# Mutating an antibody against a Burkholderia cupin domain-containing protein

Target, a cupin domain-containing protein from Burkholderia: MTENSIPTTKPSDIFDLKTGIFNLLPKSGVVKVVNELPHEKNPIHFHENEETLLILEGSLKLYWQDQESELFVEAHPGEKIFLPKGIPHYSEAGDSGCFYLITDRFVE

Starting antibody Fv, with heavy and light chains each numbered sequentially: VH: EVQLVESGGGLVKPGGSLRLSCAASGYTFTKYMLHWVRQAPGKGLEWIGYIVPLTGHTHYNEKFKTRFTISVDKAKNSAYLQMNSLRAEDTAVYYCTRGDEDSIMLAYWGQGTLVTVSS VL: DIQMTQSPSSLSASVGDRVTITCRASEDVSQFVAWYQQKPGKVPKLLIYDADNLETGVPSRFSGTGSGTDYTLTISSLQPEDVATYFCQQSWSFSATFGQGTKLEIK

A model of the two together, with the target as the first chain:
Amino acid sequence: MTENSIPTTKPSDIFDLKTGIFNLLPKSGVVKVVNELPHEKNPIHFHENEETLLILEGSLKLYWQDQESELFVEAHPGEKIFLPKGIPHYSEAGDSGCFYLITDRFVE
Amino acid sequence: EVQLVESGGGLVKPGGSLRLSCAASGYTFTKYMLHWVRQAPGKGLEWIGYIVPLTGHTHYNEKFKTRFTISVDKAKNSAYLQMNSLRAEDTAVYYCTRGDEDSIMLAYWGQGTLVTVSS
Amino acid sequence: DIQMTQSPSSLSASVGDRVTITCRASEDVSQFVAWYQQKPGKVPKLLIYDADNLETGVPSRFSGTGSGTDYTLTISSLQPEDVATYFCQQSWSFSATFGQGTKLEIK
Repeated sequence: MTENSIPTTKPSDIFDLKTGIFNLLPKSGVVKVVNELPHEKNPIHFHENEETLLILEGSLKLYWQDQESELFVEAHPGEKIFLPKGIPHYSEAGDSGCFYLITDRFVE
Repeated sequence: EVQLVESGGGLVKPGGSLRLSCAASGYTFTKYMLHWVRQAPGKGLEWIGYIVPLTGHTHYNEKFKTRFTISVDKAKNSAYLQMNSLRAEDTAVYYCTRGDEDSIMLAYWGQGTLVTVSS
Repeated sequence: DIQMTQSPSSLSASVGDRVTITCRASEDVSQFVAWYQQKPGKVPKLLIYDADNLETGVPSRFSGTGSGTDYTLTISSLQPEDVATYFCQQSWSFSATFGQGTKLEIK
């Protein structure tokens, strides 16, 4: 089992939109700005490419399946979620919703 | 156009094994989950599990996970269902299905292949 | 796994009738419910996704509603070609659990 094959979180010192966009901007790809209402849900899906999420406000809980266990990470303002390609996951915004950035790298 | 074609069904004795195939075409095989669903004669739909062809990640209905295995061959754009220790109640039409983009709803279905488990 | 319970198990109605079929999830699925139609001898066909969105090419007499654990498929004016078994399915979590089905017949 490799650690690059599961979602992880990491703290950052980035709490504002402008700094977040510049930090997340890929050489080729997009940065999306997302606002979700309290308890807003995203159903199970996966992505072809790695994604990095940066939480600026609220919180986000992201779930995936690992063999027989449902696992999750939860991220708060200033934290990033690193999401490997091809990992089915679903997510739910916290009690205050979630305002966050997503970088989606284009395949070179 | 998206096409899913199942094959490999047939008659098998209880306790036996069978491998079903699903040939996919008309789309990029690695962009979507592929699911197996079965339907016993006169009964409803029963989800078996999925595979993510890009990475090989699988998830199974608890009922089947000790006996059934889903795999892919990306070079052949094909998915497989290996069924072991078959029982009479496994008699069903087996479908492969594909989710839609960014969703697990099953928008595309194959024609199904019949598996009969009988002495 | 999330259980999906449909009601009724079977239903007989006349052409032109308004038909409703309900589906109850064992826990909140937040409108991530799909409905499928399976006509006799055919493969299942997606009708409605995310509780209330009509799939392309599906007649407008079909509609879906619901929230939380309770979801409904409605046919506003039943047509002869609507004879089928209808299934709900939760599309929220990792398991794609189906309801047991509702068999619809014409009187």

All structures and binding outcomes here are computational predictions, and none comes from an experiment.

## The heavy loops and their light-chain neighbours

Does heavy V52M with light F94N retain, exceed or fall short of the starting design's binding? It is predicted to fall short, so the start remains the parent sequence, the best design so far, on which each trial builds. Heavy M52 keeps valine's contacts with target F46, G86 and P88. Light N94 hydrogen-bonds to target Q65 and still meets Y90, but gives up most of phenylalanine's broad footprint. That loss is a plausible cause, though neither mutation is isolated.

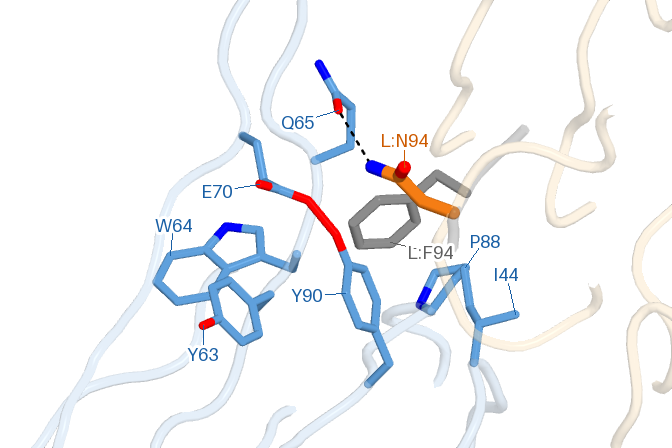
Light F94N near target Q65 and Y90, with the old side chain gray, the new one orange and target residues blue. Here and below, any dashes link polar atoms that lie close in one sampled model; some don't hold up in repeat predictions, and the text doesn't count them.

How does heavy Y32Q/M33T/I104P affect binding? Predicted binding is greatly impaired. In the parent sequence, heavy M33 lies against target I44, F46 and P88, heavy I104 meets target I44, and heavy Y32 only grazes target F46. The variant cannot be placed reliably, so lost nonpolar contact or a loop distorted by proline are only possibilities.

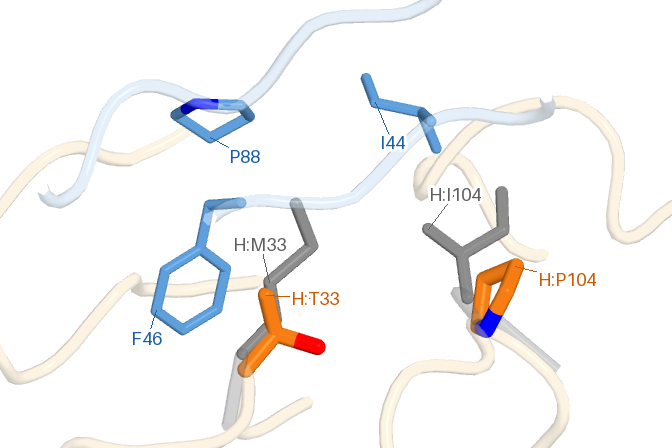
Heavy M33T/I104P beside target I44, F46 and P88.

Is heavy V52N a poorer binder than the parent sequence? Yes, it is predicted to be far poorer. Valine sits against target F46, G86 and P88, while the variant has no dependable binding geometry. A polar amide probably suits this largely nonpolar patch badly.

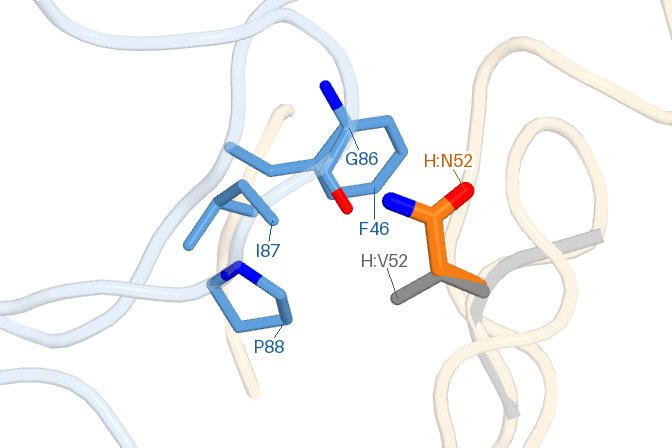
Heavy V52N, laid onto the parent sequence's pose, with target F46, G86 and P88.

Would a colleague be justified in saying that heavy K31R/Y50F weakens binding? No, computed binding is comparable, and the parent sequence stays. Heavy R31 adds a salt bridge to target E48, and heavy F50 keeps the ring against target I44 and P88, suggesting that the hydroxyl is dispensable. Light F94 loses contact with target E70 and H89.

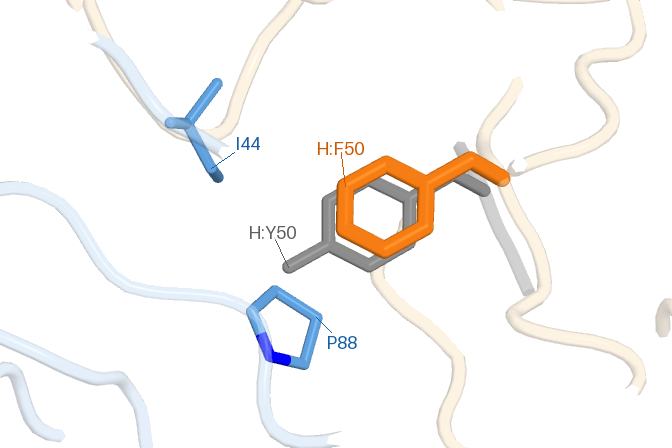
Heavy Y50F beside target I44 and P88.

Does heavy Y32V/T55I/I104V match, exceed or trail the parent sequence? It roughly matches it in predicted binding and is not kept. Heavy I55 trades threonine's hydrogen bond to the target G86 backbone for contact with target I87. Heavy V104 still reaches target I44, though heavy M33 no longer does, and heavy position 32 stays peripheral.

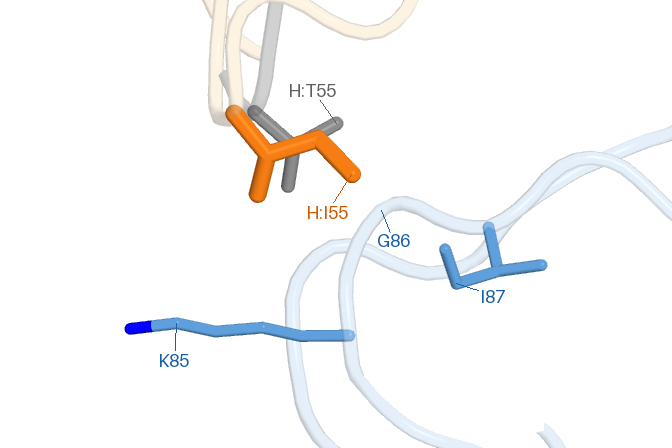
Heavy T55I beside target K85, G86 and I87.

What is the outcome of heavy V52Y/S103D with light D28I? Modelled binding is severely impaired, and no trustworthy complex emerges. Tyrosine may crowd valine's site, aspartate brings charge near nonpolar target I44, and light I28 cannot keep the salt bridge to target K41. Any of these could contribute.

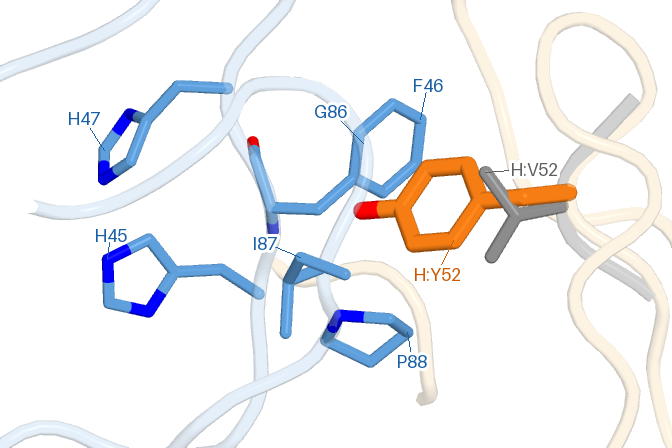
Heavy V52Y, laid onto the parent sequence's pose, with target F46, G86 and P88.

Does heavy K31Y with light S30D make a poorer binder? Yes, predicted binding is poorer. Heavy Y31 still touches target E48. Light D30 loses serine's hydrogen bond to target K41, and the salt bridge from light D28 to that lysine also disappears. A second acid may upset this arrangement, although the tyrosine could share the blame.

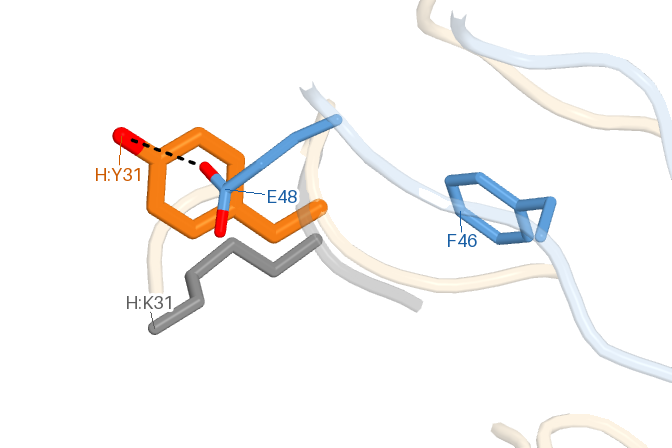
Heavy K31Y beside target F46 and E48.

## Around target P88 and K41

Is it true that heavy H57I with light S91A binds more weakly? No, it is predicted to bind more strongly, and both mutations enter the parent sequence. Histidine touches target I87, whereas isoleucine reaches both I87 and P88, a plausible nonpolar match. Light position 91 only skims target P43 and I44 either way, but its share cannot be separated. The gain comes despite heavy E62 approaching the like-charged target E68.

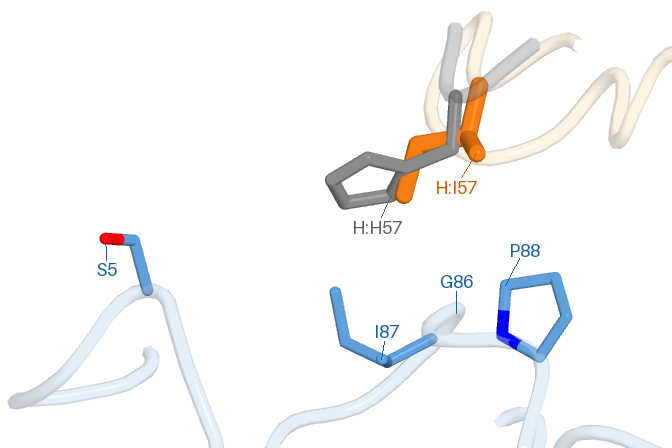
Heavy H57I beside target G86, I87 and P88.

Does light W92L retain, exceed or fall short of the parent sequence's binding? It exceeds it in the prediction and is carried forward. Leucine keeps the contacts with target K41 and P43 and the backbone hydrogen bond to I44, while releasing N42 and Y90. Light S93 now meets target Y90, and heavy M33 leaves target H45. Tryptophan may simply be bulkier than this site prefers.

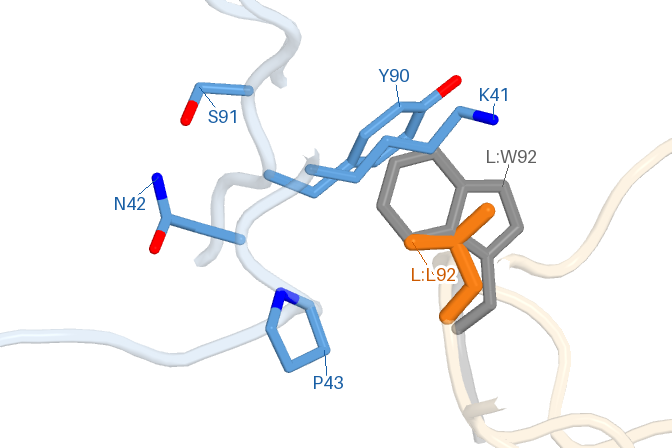
Light W92L beside target K41, N42, P43 and Y90.

How does heavy V52D fare? Its computed binding is greatly impaired. Aspartate still meets target F46 and G86 but loses P88, and light S93 parts from target Y90. Burying a charge here is probably costly, consistent with the asparagine trial.

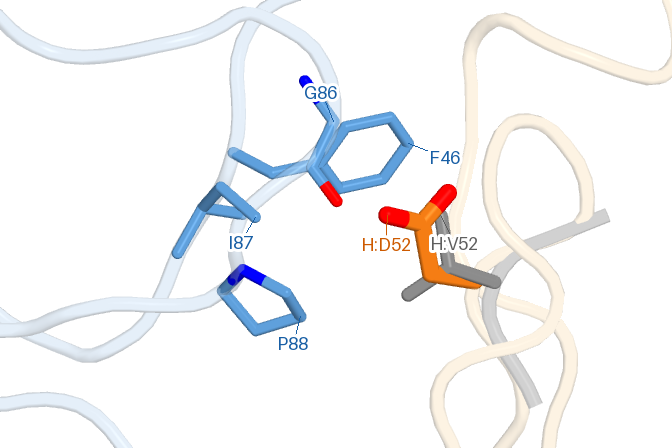
Heavy V52D beside target F46, G86 and P88.

Is light S30E a poorer binder than the parent sequence? Yes, it is expected to be poorer. Serine hydrogen-bonds to target K41, and glutamate lies against that residue and bonds to its backbone. These contacts do not explain the decline, though it echoes the trial containing light S30D.

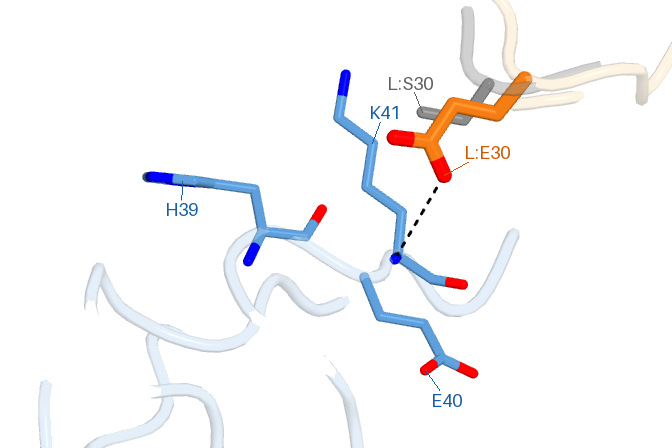
Light S30E beside target H39, E40 and K41.

## Along target I44 to E48

Would a colleague be justified in expecting weaker binding from heavy I104H? No, predicted binding is comparable, and the mutation is not adopted. Histidine rests against target I44 as isoleucine does. New hydrogen bonds, from heavy H59 to target Q65 and from the light D28 backbone to target K41, bring no clear benefit.

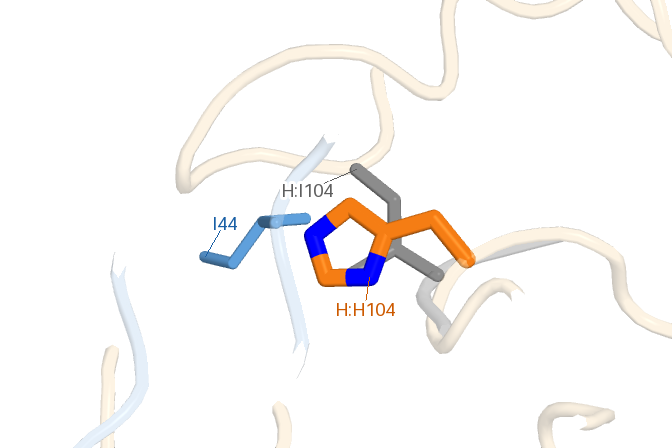
Heavy I104H beside target I44.

Does heavy K31S/M33F with light L92F match, exceed or trail the parent sequence? It about matches it in modelled binding, so nothing is carried forward. Heavy S31 hydrogen-bonds to target E48, heavy F33 adds target H45, and light F92 reaches target Y90 as light S93 lets go. Extra contacts need not add predicted affinity.

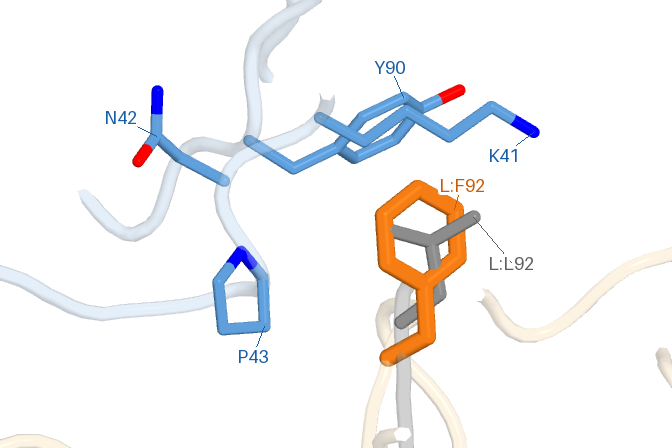
Light L92F beside target K41, P43 and Y90.

What does light A91D/F94P do to binding? It impairs predicted binding. Proline keeps target I44, Q65 and Y90 but loses phenylalanine's reach to Y63, W64, E70 and H89. Light D91 hardly meets the target, and heavy M33 slips off target I44. As with light F94N, the missing ring is a likely but unisolated cause.

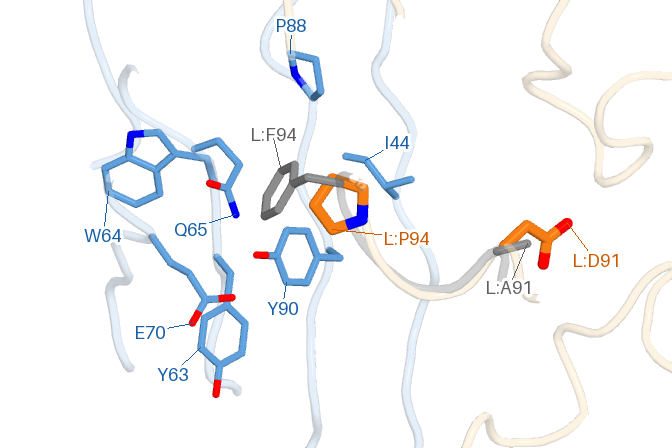
Light A91D/F94P with target I44, W64, Q65 and Y90.

Is heavy G56D/D102G/S103G a poorer binder? No, it is predicted to be a better one and becomes the parent sequence. Where heavy D102 leans on target F46, glycine forms a backbone-to-backbone hydrogen bond with it. Heavy G103 only brushes the target, heavy D56 makes no lasting contact, and heavy H59 gains a hydrogen bond to target Q65. Less bulk or charge may let the loop settle, but no single mutation can be credited.

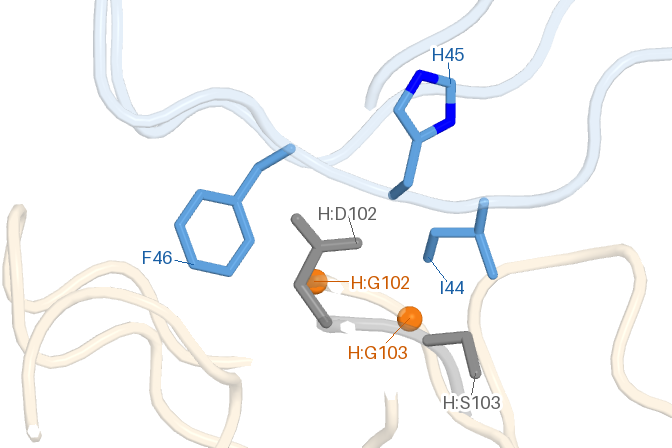
Heavy D102G/S103G beside target I44, H45 and F46.

Is it true that heavy K31S alone weakens binding? No, computed binding is comparable, and lysine stays. Serine keeps the contact with target E48 and adds a hydrogen bond, which may be worth little in competition with water.

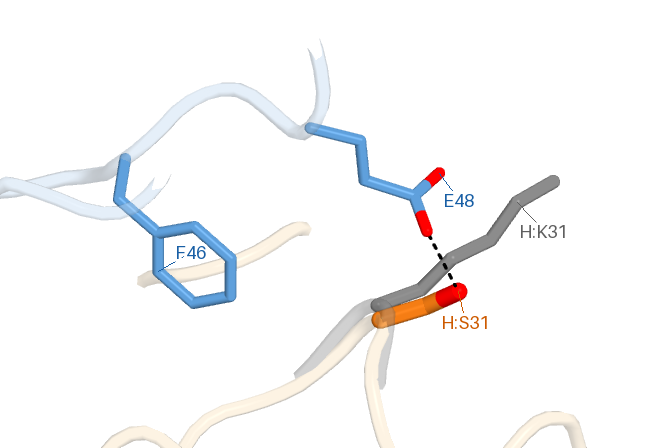
Heavy K31S beside target F46 and E48.

Does heavy K31R alone retain, exceed or fall short of the parent sequence's binding? It is predicted to retain it and is not adopted. Arginine adds a salt bridge to lysine's contact with target E48, but the cost of shedding water may offset the attraction.

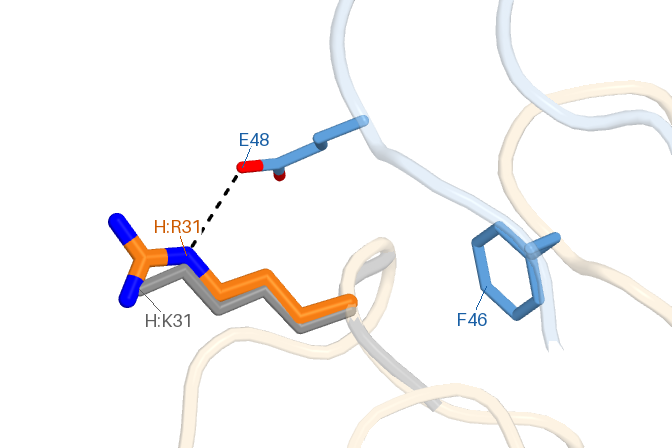
Heavy K31R beside target F46 and E48.

What is the outcome of heavy G102S? Predicted binding is essentially unchanged, so glycine stays. Serine touches target F46 and supplies its own hydrogen bond to that residue's backbone, apparently a fair substitute for glycine's.

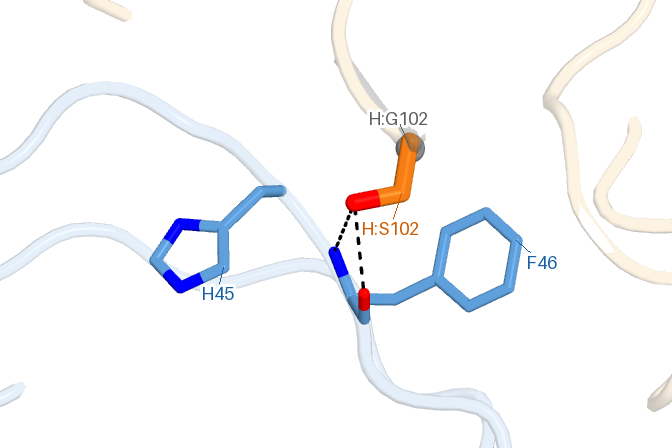
Heavy G102S beside target H45 and F46.

## The whole interface

The best design overall is: VH: EVQLVESGGGLVKPGGSLRLSCAASGYTFTKYMLHWVRQAPGKGLEWIGYIVPLTDITHYNEKFKTRFTISVDKAKNSAYLQMNSLRAEDTAVYYCTRGDEGGIMLAYWGQGTLVTVSS VL: DIQMTQSPSSLSASVGDRVTITCRASEDVSQFVAWYQQKPGKVPKLLIYDADNLETGVPSRFSGTGSGTDYTLTISSLQPEDVATYFCQQALSFSATFGQGTKLEIK

It carries heavy G56D/H57I/D102G/S103G and light S91A/W92L. Its interface is modelled with confidence, and it is predicted to bind far better than the start.

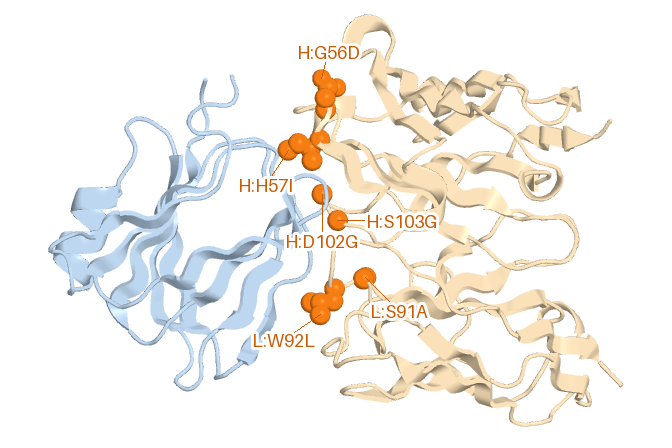
The final complex, with the target pale blue, the binder pale orange and side chains that differ from the start as orange spheres.

The predictions favor nonpolar cover for target I44, F46, I87 and P88, supplied by heavy M33, Y50, V52 and I57. Compact, nonpolar heavy V52 is the clearest preference, since every variant replacing it fares worse. They also favor an aromatic ring at light 94, leucine over tryptophan at light 92, and a small residue at heavy 102 that can hydrogen-bond to the target F46 backbone.

Target K41 appears well served by acidic light D28 alongside neutral light S30. Heavy 31 accepts lysine, arginine or serine, and heavy 104 accepts isoleucine, valine or histidine. The predictions argue against polar or charged residues at heavy 52 and an acid at light 30. Less certainly, because these come only in combinations, they discourage bulk at heavy 52, proline at heavy 104 and removing the ring at light 94.